The starting design is an 84-residue minibinder against a bacterial stress-response A/B barrel domain-containing protein. Every structure and binding effect described here is computed, and none is measured.

Target sequence: MIHHIVLFRLKPGITWDSPEVRAAEELQERMGEEIPDLRAWTCGRNITDRAAAHDYAVLGLLDDEAALARYLAHPFHRRTAEAWTALSDRVLADIPARPAPPTTRFPHHPEGDSRVRTR

Starting design: NKNGGKMYLTVLKAVKLKDMTAYLFRGDDGEVVIVILKNGVEAFFAKLNKDFSLSSVFYFDVTEKDKEDIKELVEELKEWLKEQ

The two are predicted to dock like this:
């Protein structure tokens, strides 16, 4: 399984008050409902004030490389990615996922975010 | 739409060349798309029209040498689909 991780930084002069940014945020929030290959989906705004922090993060759980390719090809993903490319810069990582041990379920997510799930 | 609005993509064919894997997908709406991953990272996307022309063509961080390999993979997927 794959953890698909993307961090976004809003471009200079773009803020969370913009209706365009809010519309793009809504697309990210719908990703897990729209794309069948996503076993899990977590997204949200940064809550810390640190120089290294980005502004927004998404975390997707996918079965394999073919699932990742289907996710990337999906019309809803392409619409969402287009919107965020106009508003932000991004960095990403795709890393191996494994079953979470029972002791790794520490609460550290805001309400409404899903925990990382293995299956 | 089908299944409550979700779009499902089916893998029709996958082809490997060097460090690239090309996927041919069909959506529930009958639309056909090509995605090529280089070392697991998206390198190419295109919509494959019914006349086998490409639309919505995107390259992602690829060299001119990569584009030669991508062209070969795309033609192989087109040839495979024509025989189905």
């Amino acid at each position: 399984m794959i953890h698909h991780i993307v961090l976004f930084r809003l471009k200079p002069g773009i803020t969370w008050d913009s209706p365009e940014v809010r519309a793009a945020e809504e697309l990210q929030e719908r990703m897990g409902e729209e794309i069948p290959d996503l076993r899990a989906w977590t997204c949200g705004r940064n809550i810390t004030d640190r120089a290294a922090a980005h502004d927004y993060a998404v975390l997707g759980l996918l079965d394999d490389e073919a699932a990742l390719a289907r996710y990337l090809a999906h019309p809803f993903h392409r619409r969402t990615a287009e919107a965020w490319t106009a508003l932000s810069d991004r960095v990403l990582a795709d890393i191996p996922a494994r079953p979470a041990p029972p002791t790794t379920r520490f609460p550290h997510h805001p309400e409404g975010d899903s925990r990382v799930r293995t299956r | 739409n089908k299944n409550g609005g979700k779009m499902y993509l089916t893998v029709l064919k996958a082809v490997k060349l060097k460090d690239m894997t090309a996927y041919l997908f069909r959506g529930d709406d009958g639309e056909v798309v090509i995605v090529i991953l280089k070392n697991g990272v998206e390198a190419f996307f295109a919509k494959l029209n019914k006349d086998f022309s490409l639309s919505s063509v995107f390259y992602f961080d690829v060299t001119e040498k990569d584009k030669e390999d991508i062209k070969e993979l795309v033609e192989e997927l087109k040839e495979w689909l024509k025989e189905q």

The binder lays its strands across a helical part of the target. Binder residues L9, Y23, F25, V35, L37, E42 and F45 cover a surface that includes target E65, A66, A69, R70, L72, A73 and R78. In a binder loop, K6 and Y8 meet target P36, while the backbone of M7 hydrogen-bonds to target H74.

All replacements are in the binder. Each variant is made from and compared with the baseline, the best design so far.

## Variant 1: V33→S

Is the target predicted to be bound less tightly after V33→S?

Result: No, far more tightly in the prediction, and this variant becomes the baseline. On strand 3, valine and serine both only graze target A73, but binder V35 gains contact with target A69. The smaller side chain may let the strand settle closer to the helix.

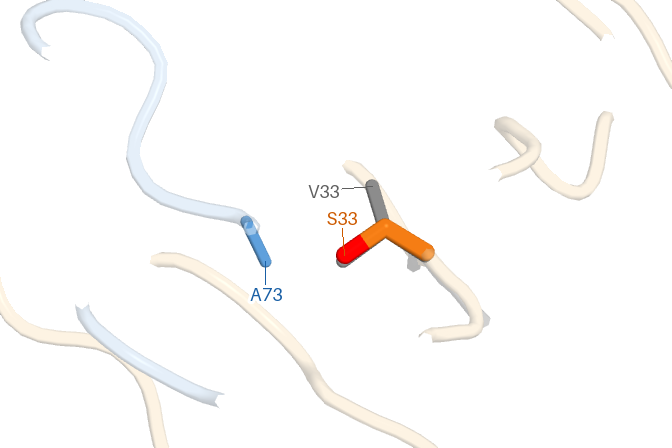
V33→S near target A73, with the old side chain in gray, the new one in orange and the target in blue. Throughout, dashed lines are the polar contacts of just the one model drawn; the discussion ignores those that don't recur across predictions.

## Variant 2: L37→A

Suppose you are deciding whether to order L37→A. Should it bind better or worse than the baseline?

Result: Worse; predicted binding drops sharply, so L37 stays. This strand 3 leucine rests against target E65, and with alanine the binder cannot be placed reliably. A methyl group is probably too short to fill the space.

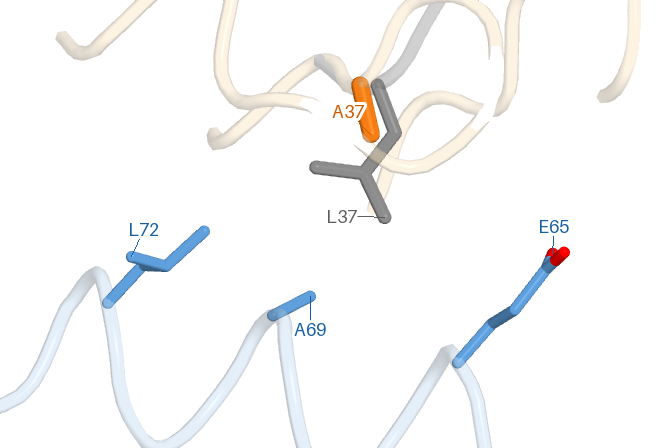
L37→A with target E65, A69 and L72.

## Variant 3: V11→T

Should the V11→T variant bind the target worse than the baseline?

Result: No, it is predicted to bind far better, and T11 is carried forward. Valine on strand 1 hardly reaches target R70, whereas threonine hydrogen-bonds to it. The two are similar in size and shape, so the added hydroxyl is the likely source of the gain.

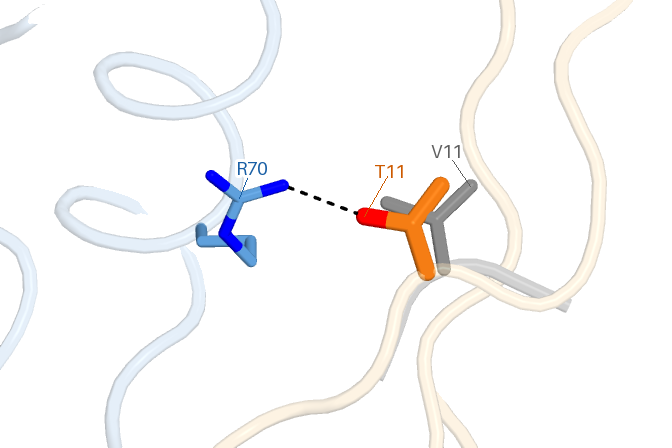
V11→T with target R70.

## Variant 4: F25→W/L37→Q

Does F25→W/L37→Q deserve priority among binders to make?

Result: No; predicted binding falls steeply, and the baseline stands. Binder F25 on strand 2 covers target A69, R70 and A73, and binder L37 meets target E65 and A69. The variant has no dependable bound arrangement. Tryptophan may crowd the helix, or glutamine may be too polar, but their effects cannot be separated.

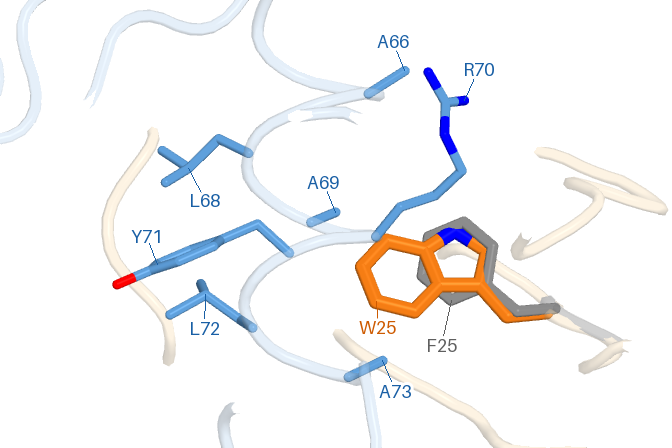
F25→W laid onto the earlier design's pose, with target residues including A69, R70 and A73.

## Variant 5: K65→E

Does K65→E raise predicted binding?

Result: It doesn't; predicted binding is about flat, and the binder keeps K65. This position lies in the binder's first helix, where neither lysine nor glutamate makes lasting contact with the target. That probably explains why reversing the charge matters so little.

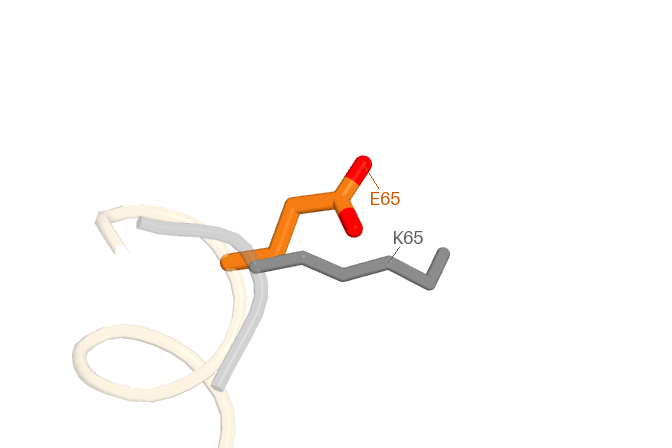
K65→E on the binder, with no target residue close enough to draw.

## Variant 6: F25→M/S33→V

Is F25→M/S33→V expected to be worse at binding than the baseline?

Result: No, the predictions are comparable, and neither replacement is kept. Methionine covers target A69, R70 and A73 as phenylalanine does, and binder position 33 still only brushes target A73. Since serine earlier beats valine by a wide margin, methionine may be offsetting a loss, though it is not tested alone.

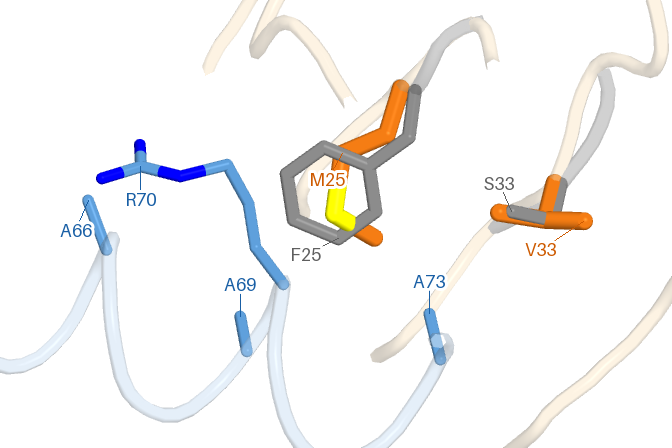
F25→M/S33→V with target A66, A69, R70 and A73.

## Variant 7: F25→E

Is a looser hold on the target expected after F25→E?

Result: Yes, the predicted hold is far looser, so F25 stays. Phenylalanine lies against target A69, R70 and A73, while the glutamate variant finds no convincing placement. Although target R70 offers an opposite charge, burying a carboxylate against the alanines probably costs more than that pairing could return.

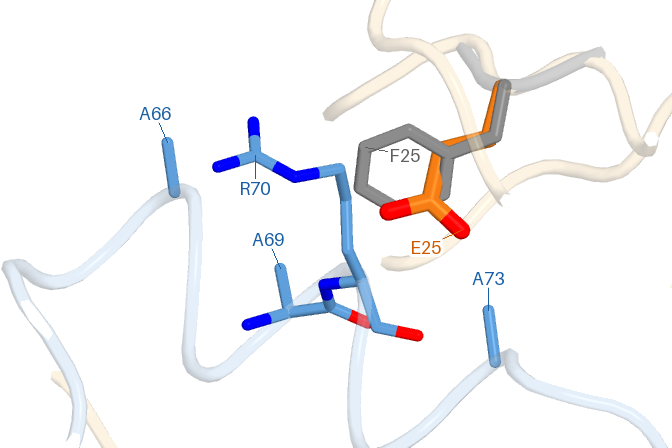
F25→E laid onto the earlier design's pose, with target A66, A69, R70 and A73.

## Variant 8: M7→F/T11→V

If you order M7→F/T11→V, should you expect better or worse binding than the baseline?

Result: Worse; predicted binding drops, and both replacements are set aside. In the binder loop, phenylalanine keeps methionine's backbone hydrogen bond and packing with target H74, and adds target P75. Valine touches target R70 but cannot make threonine's hydrogen bond. That loss is the likely cause, given variant 3, although phenylalanine's own effect is unknown.

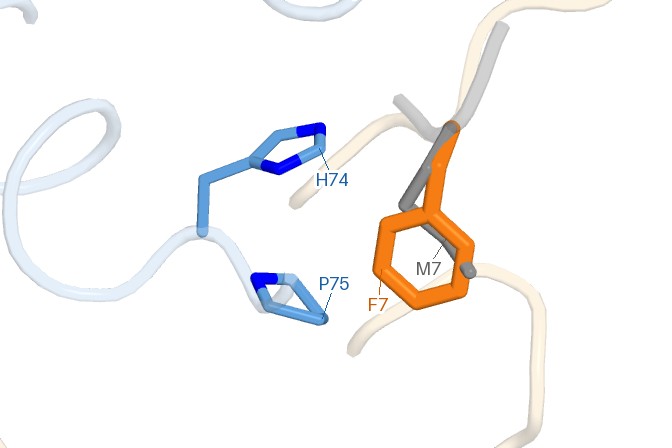
M7→F with target H74 and P75.

## Variant 9: G40→M

When choosing designs to keep, should we expect G40→M to bind worse than the baseline?

Result: No, predicted binding is about the same, and G40 remains. This loop glycine only skims target E65 and L68. Methionine packs against target I2 and E65, and binder T21 gains a hydrogen bond to target E65. The added contacts bring no clear benefit, for reasons they do not reveal.

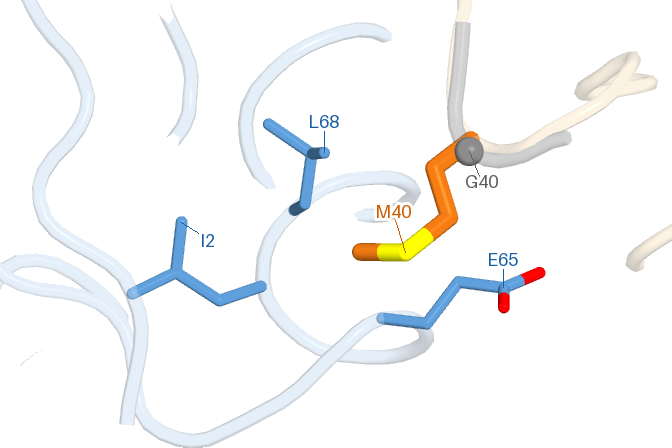
G40→M with target I2, E65 and L68.

## Variant 10: S33→Q

Should you prioritize S33→Q?

Result: No, move it down the list; predicted binding falls, and S33 stays. Serine's light touch on target A73 gives way to no stable contact, and binder V35 loses target A69. This is the contact gained in variant 1, which supports the idea that a small residue here helps its neighbour pack.

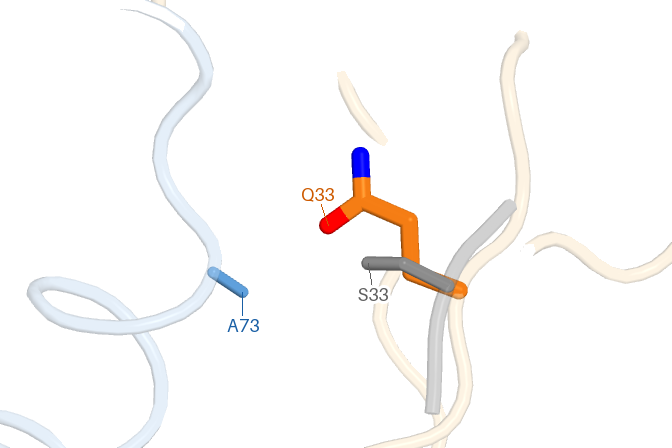
S33→Q near target A73.

## Variant 11: F45→L

Is F45→L expected to strengthen binding?

Result: It isn't; it greatly lowers predicted binding, so F45 is retained. On strand 4, both side chains contact target A73 and R78, so the partners alone do not explain the drop. One possibility is that a flat aromatic ring fits against arginine better than branched leucine does.

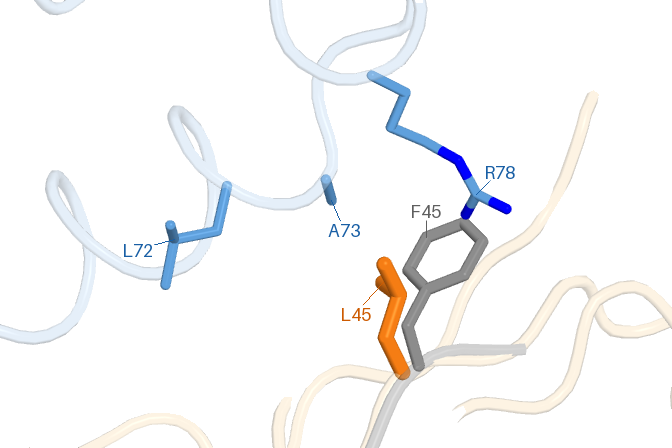
F45→L with target L72, A73 and R78.

## Variant 12: K6→P/F25→I

Is K6→P/F25→I predicted to be a worse binder than the baseline?

Result: No, its predicted binding is better, and both replacements enter the baseline. Proline keeps lysine's contact with target P36 and adds target E34. Isoleucine holds target A69 and R70 but gives up A73. Proline may stiffen the loop and isoleucine may suit the strand, but neither can be credited alone.

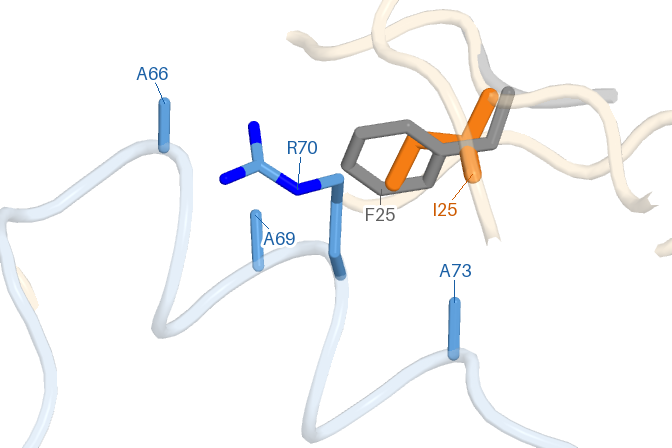
F25→I with target A66, A69, R70 and A73.

## Variant 13: T11→Y/I25→D

Should the target be bound less tightly after T11→Y/I25→D?

Result: Yes, far less tightly in the prediction, and the baseline is unchanged. Binder T11 hydrogen-bonds to target R70 and binder I25 sits against target A69 and R70, whereas the variant has no trustworthy docked position. Aspartate may repeat the difficulty of glutamate at position 25, and bulky tyrosine could also contribute.

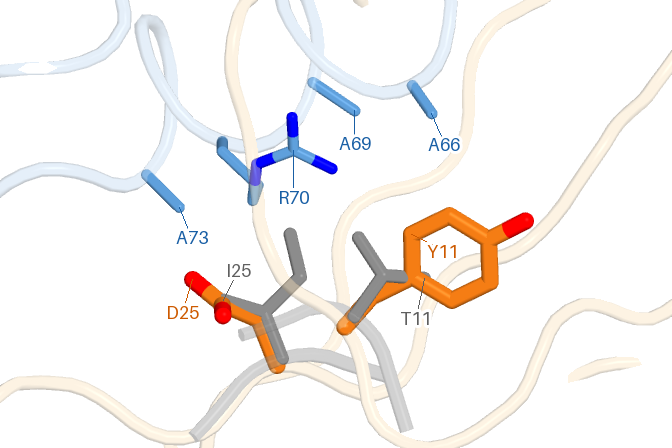
T11→Y/I25→D laid onto the earlier design's pose, with target A66, A69, R70 and A73.

## Variant 14: L9→W

Before ordering L9→W, would you expect it to bind better or worse than the baseline?

Result: Much worse; computed binding drops, and L9 stays. Leucine on strand 1 contacts target R70, A73 and H74, and tryptophan trades A73 for P75. Binder P6 also loses target E34, and binder M7 stops packing against target H74. The large ring may push the adjoining loop out of place.

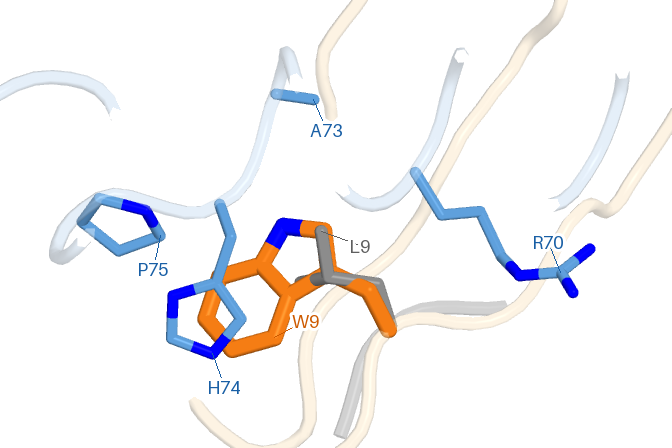
L9→W with target R70, A73, H74 and P75.

## Variant 15: L37→M

Should the L37→M variant bind worse than the baseline?

Result: No, it is predicted to bind about as well, and L37 is kept. Leucine contacts target E65, while methionine also reaches target L68 and L72. Set beside the alanine result, this suggests that the position needs hydrophobic bulk but gains little from extra reach.

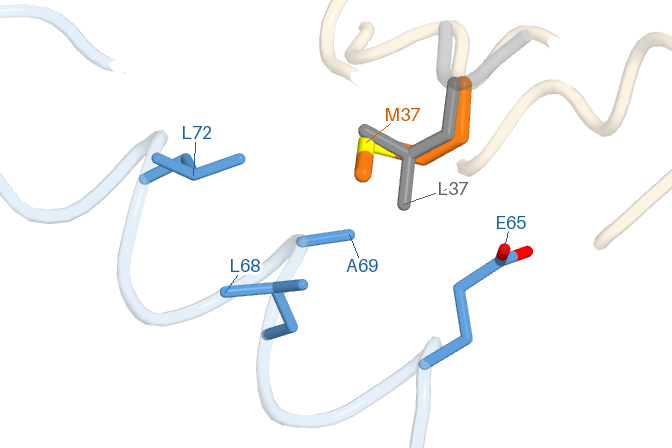
L37→M with target E65, L68, A69 and L72.

## Variant 16: G27→A

Is there a reason to prioritize G27→A?

Result: No particular reason; predicted binding is essentially unchanged, and G27 remains. Neither residue at this strand 2 position engages the target consistently. Binder M7 shifts its packing from target H74 to P75, apparently an even trade.

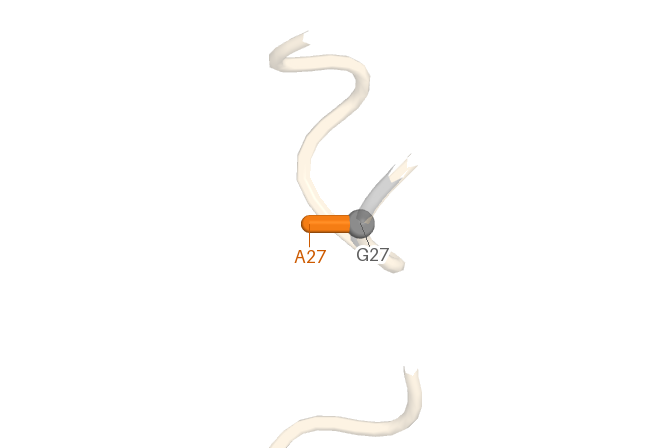
G27→A, with no target residue close enough to draw.

## The resulting design

The best design is variant 12, which carries K6→P/V11→T/F25→I/V33→S and is predicted to bind far better than the start.

Final sequence: NKNGGPMYLTTLKAVKLKDMTAYLIRGDDGEVSIVILKNGVEAFFAKLNKDFSLSSVFYFDVTEKDKEDIKELVEELKEWLKEQ

Its interface is modelled with confidence and includes a salt bridge between binder E42 and target R78.

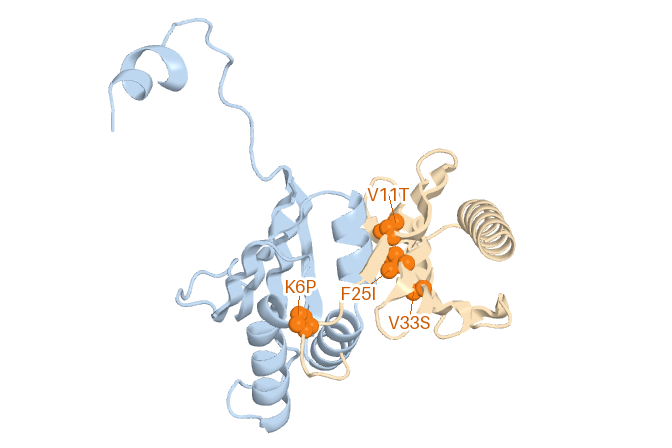
The final complex, with the target in pale blue, the binder in pale orange and side chains that differ from the start as orange spheres.

## What this target wants from a binder

The predictions favor a well-fitted hydrophobic face over target A69, A73 and their neighbours. On the binder, that means leucine at 9, leucine or methionine at 37, phenylalanine at 45 and a nonpolar residue at 25, where isoleucine, phenylalanine and methionine all appear workable. They also favor threonine at 11 to hydrogen-bond with target R70, and a small serine at 33.

The binder loop at 6 to 8 reaches target E34, P36 and H74, while binder Y23 and E42 make polar contacts with target E65 and R78. None of these binder positions is varied alone, so their needs are less certain.

The predictions argue against an acidic residue at binder position 25, tryptophan at 9, glutamine at 33, alanine at 37 and leucine at 45. Extra contacts alone, as with methionine at 37 or 40, do not ensure better predicted binding.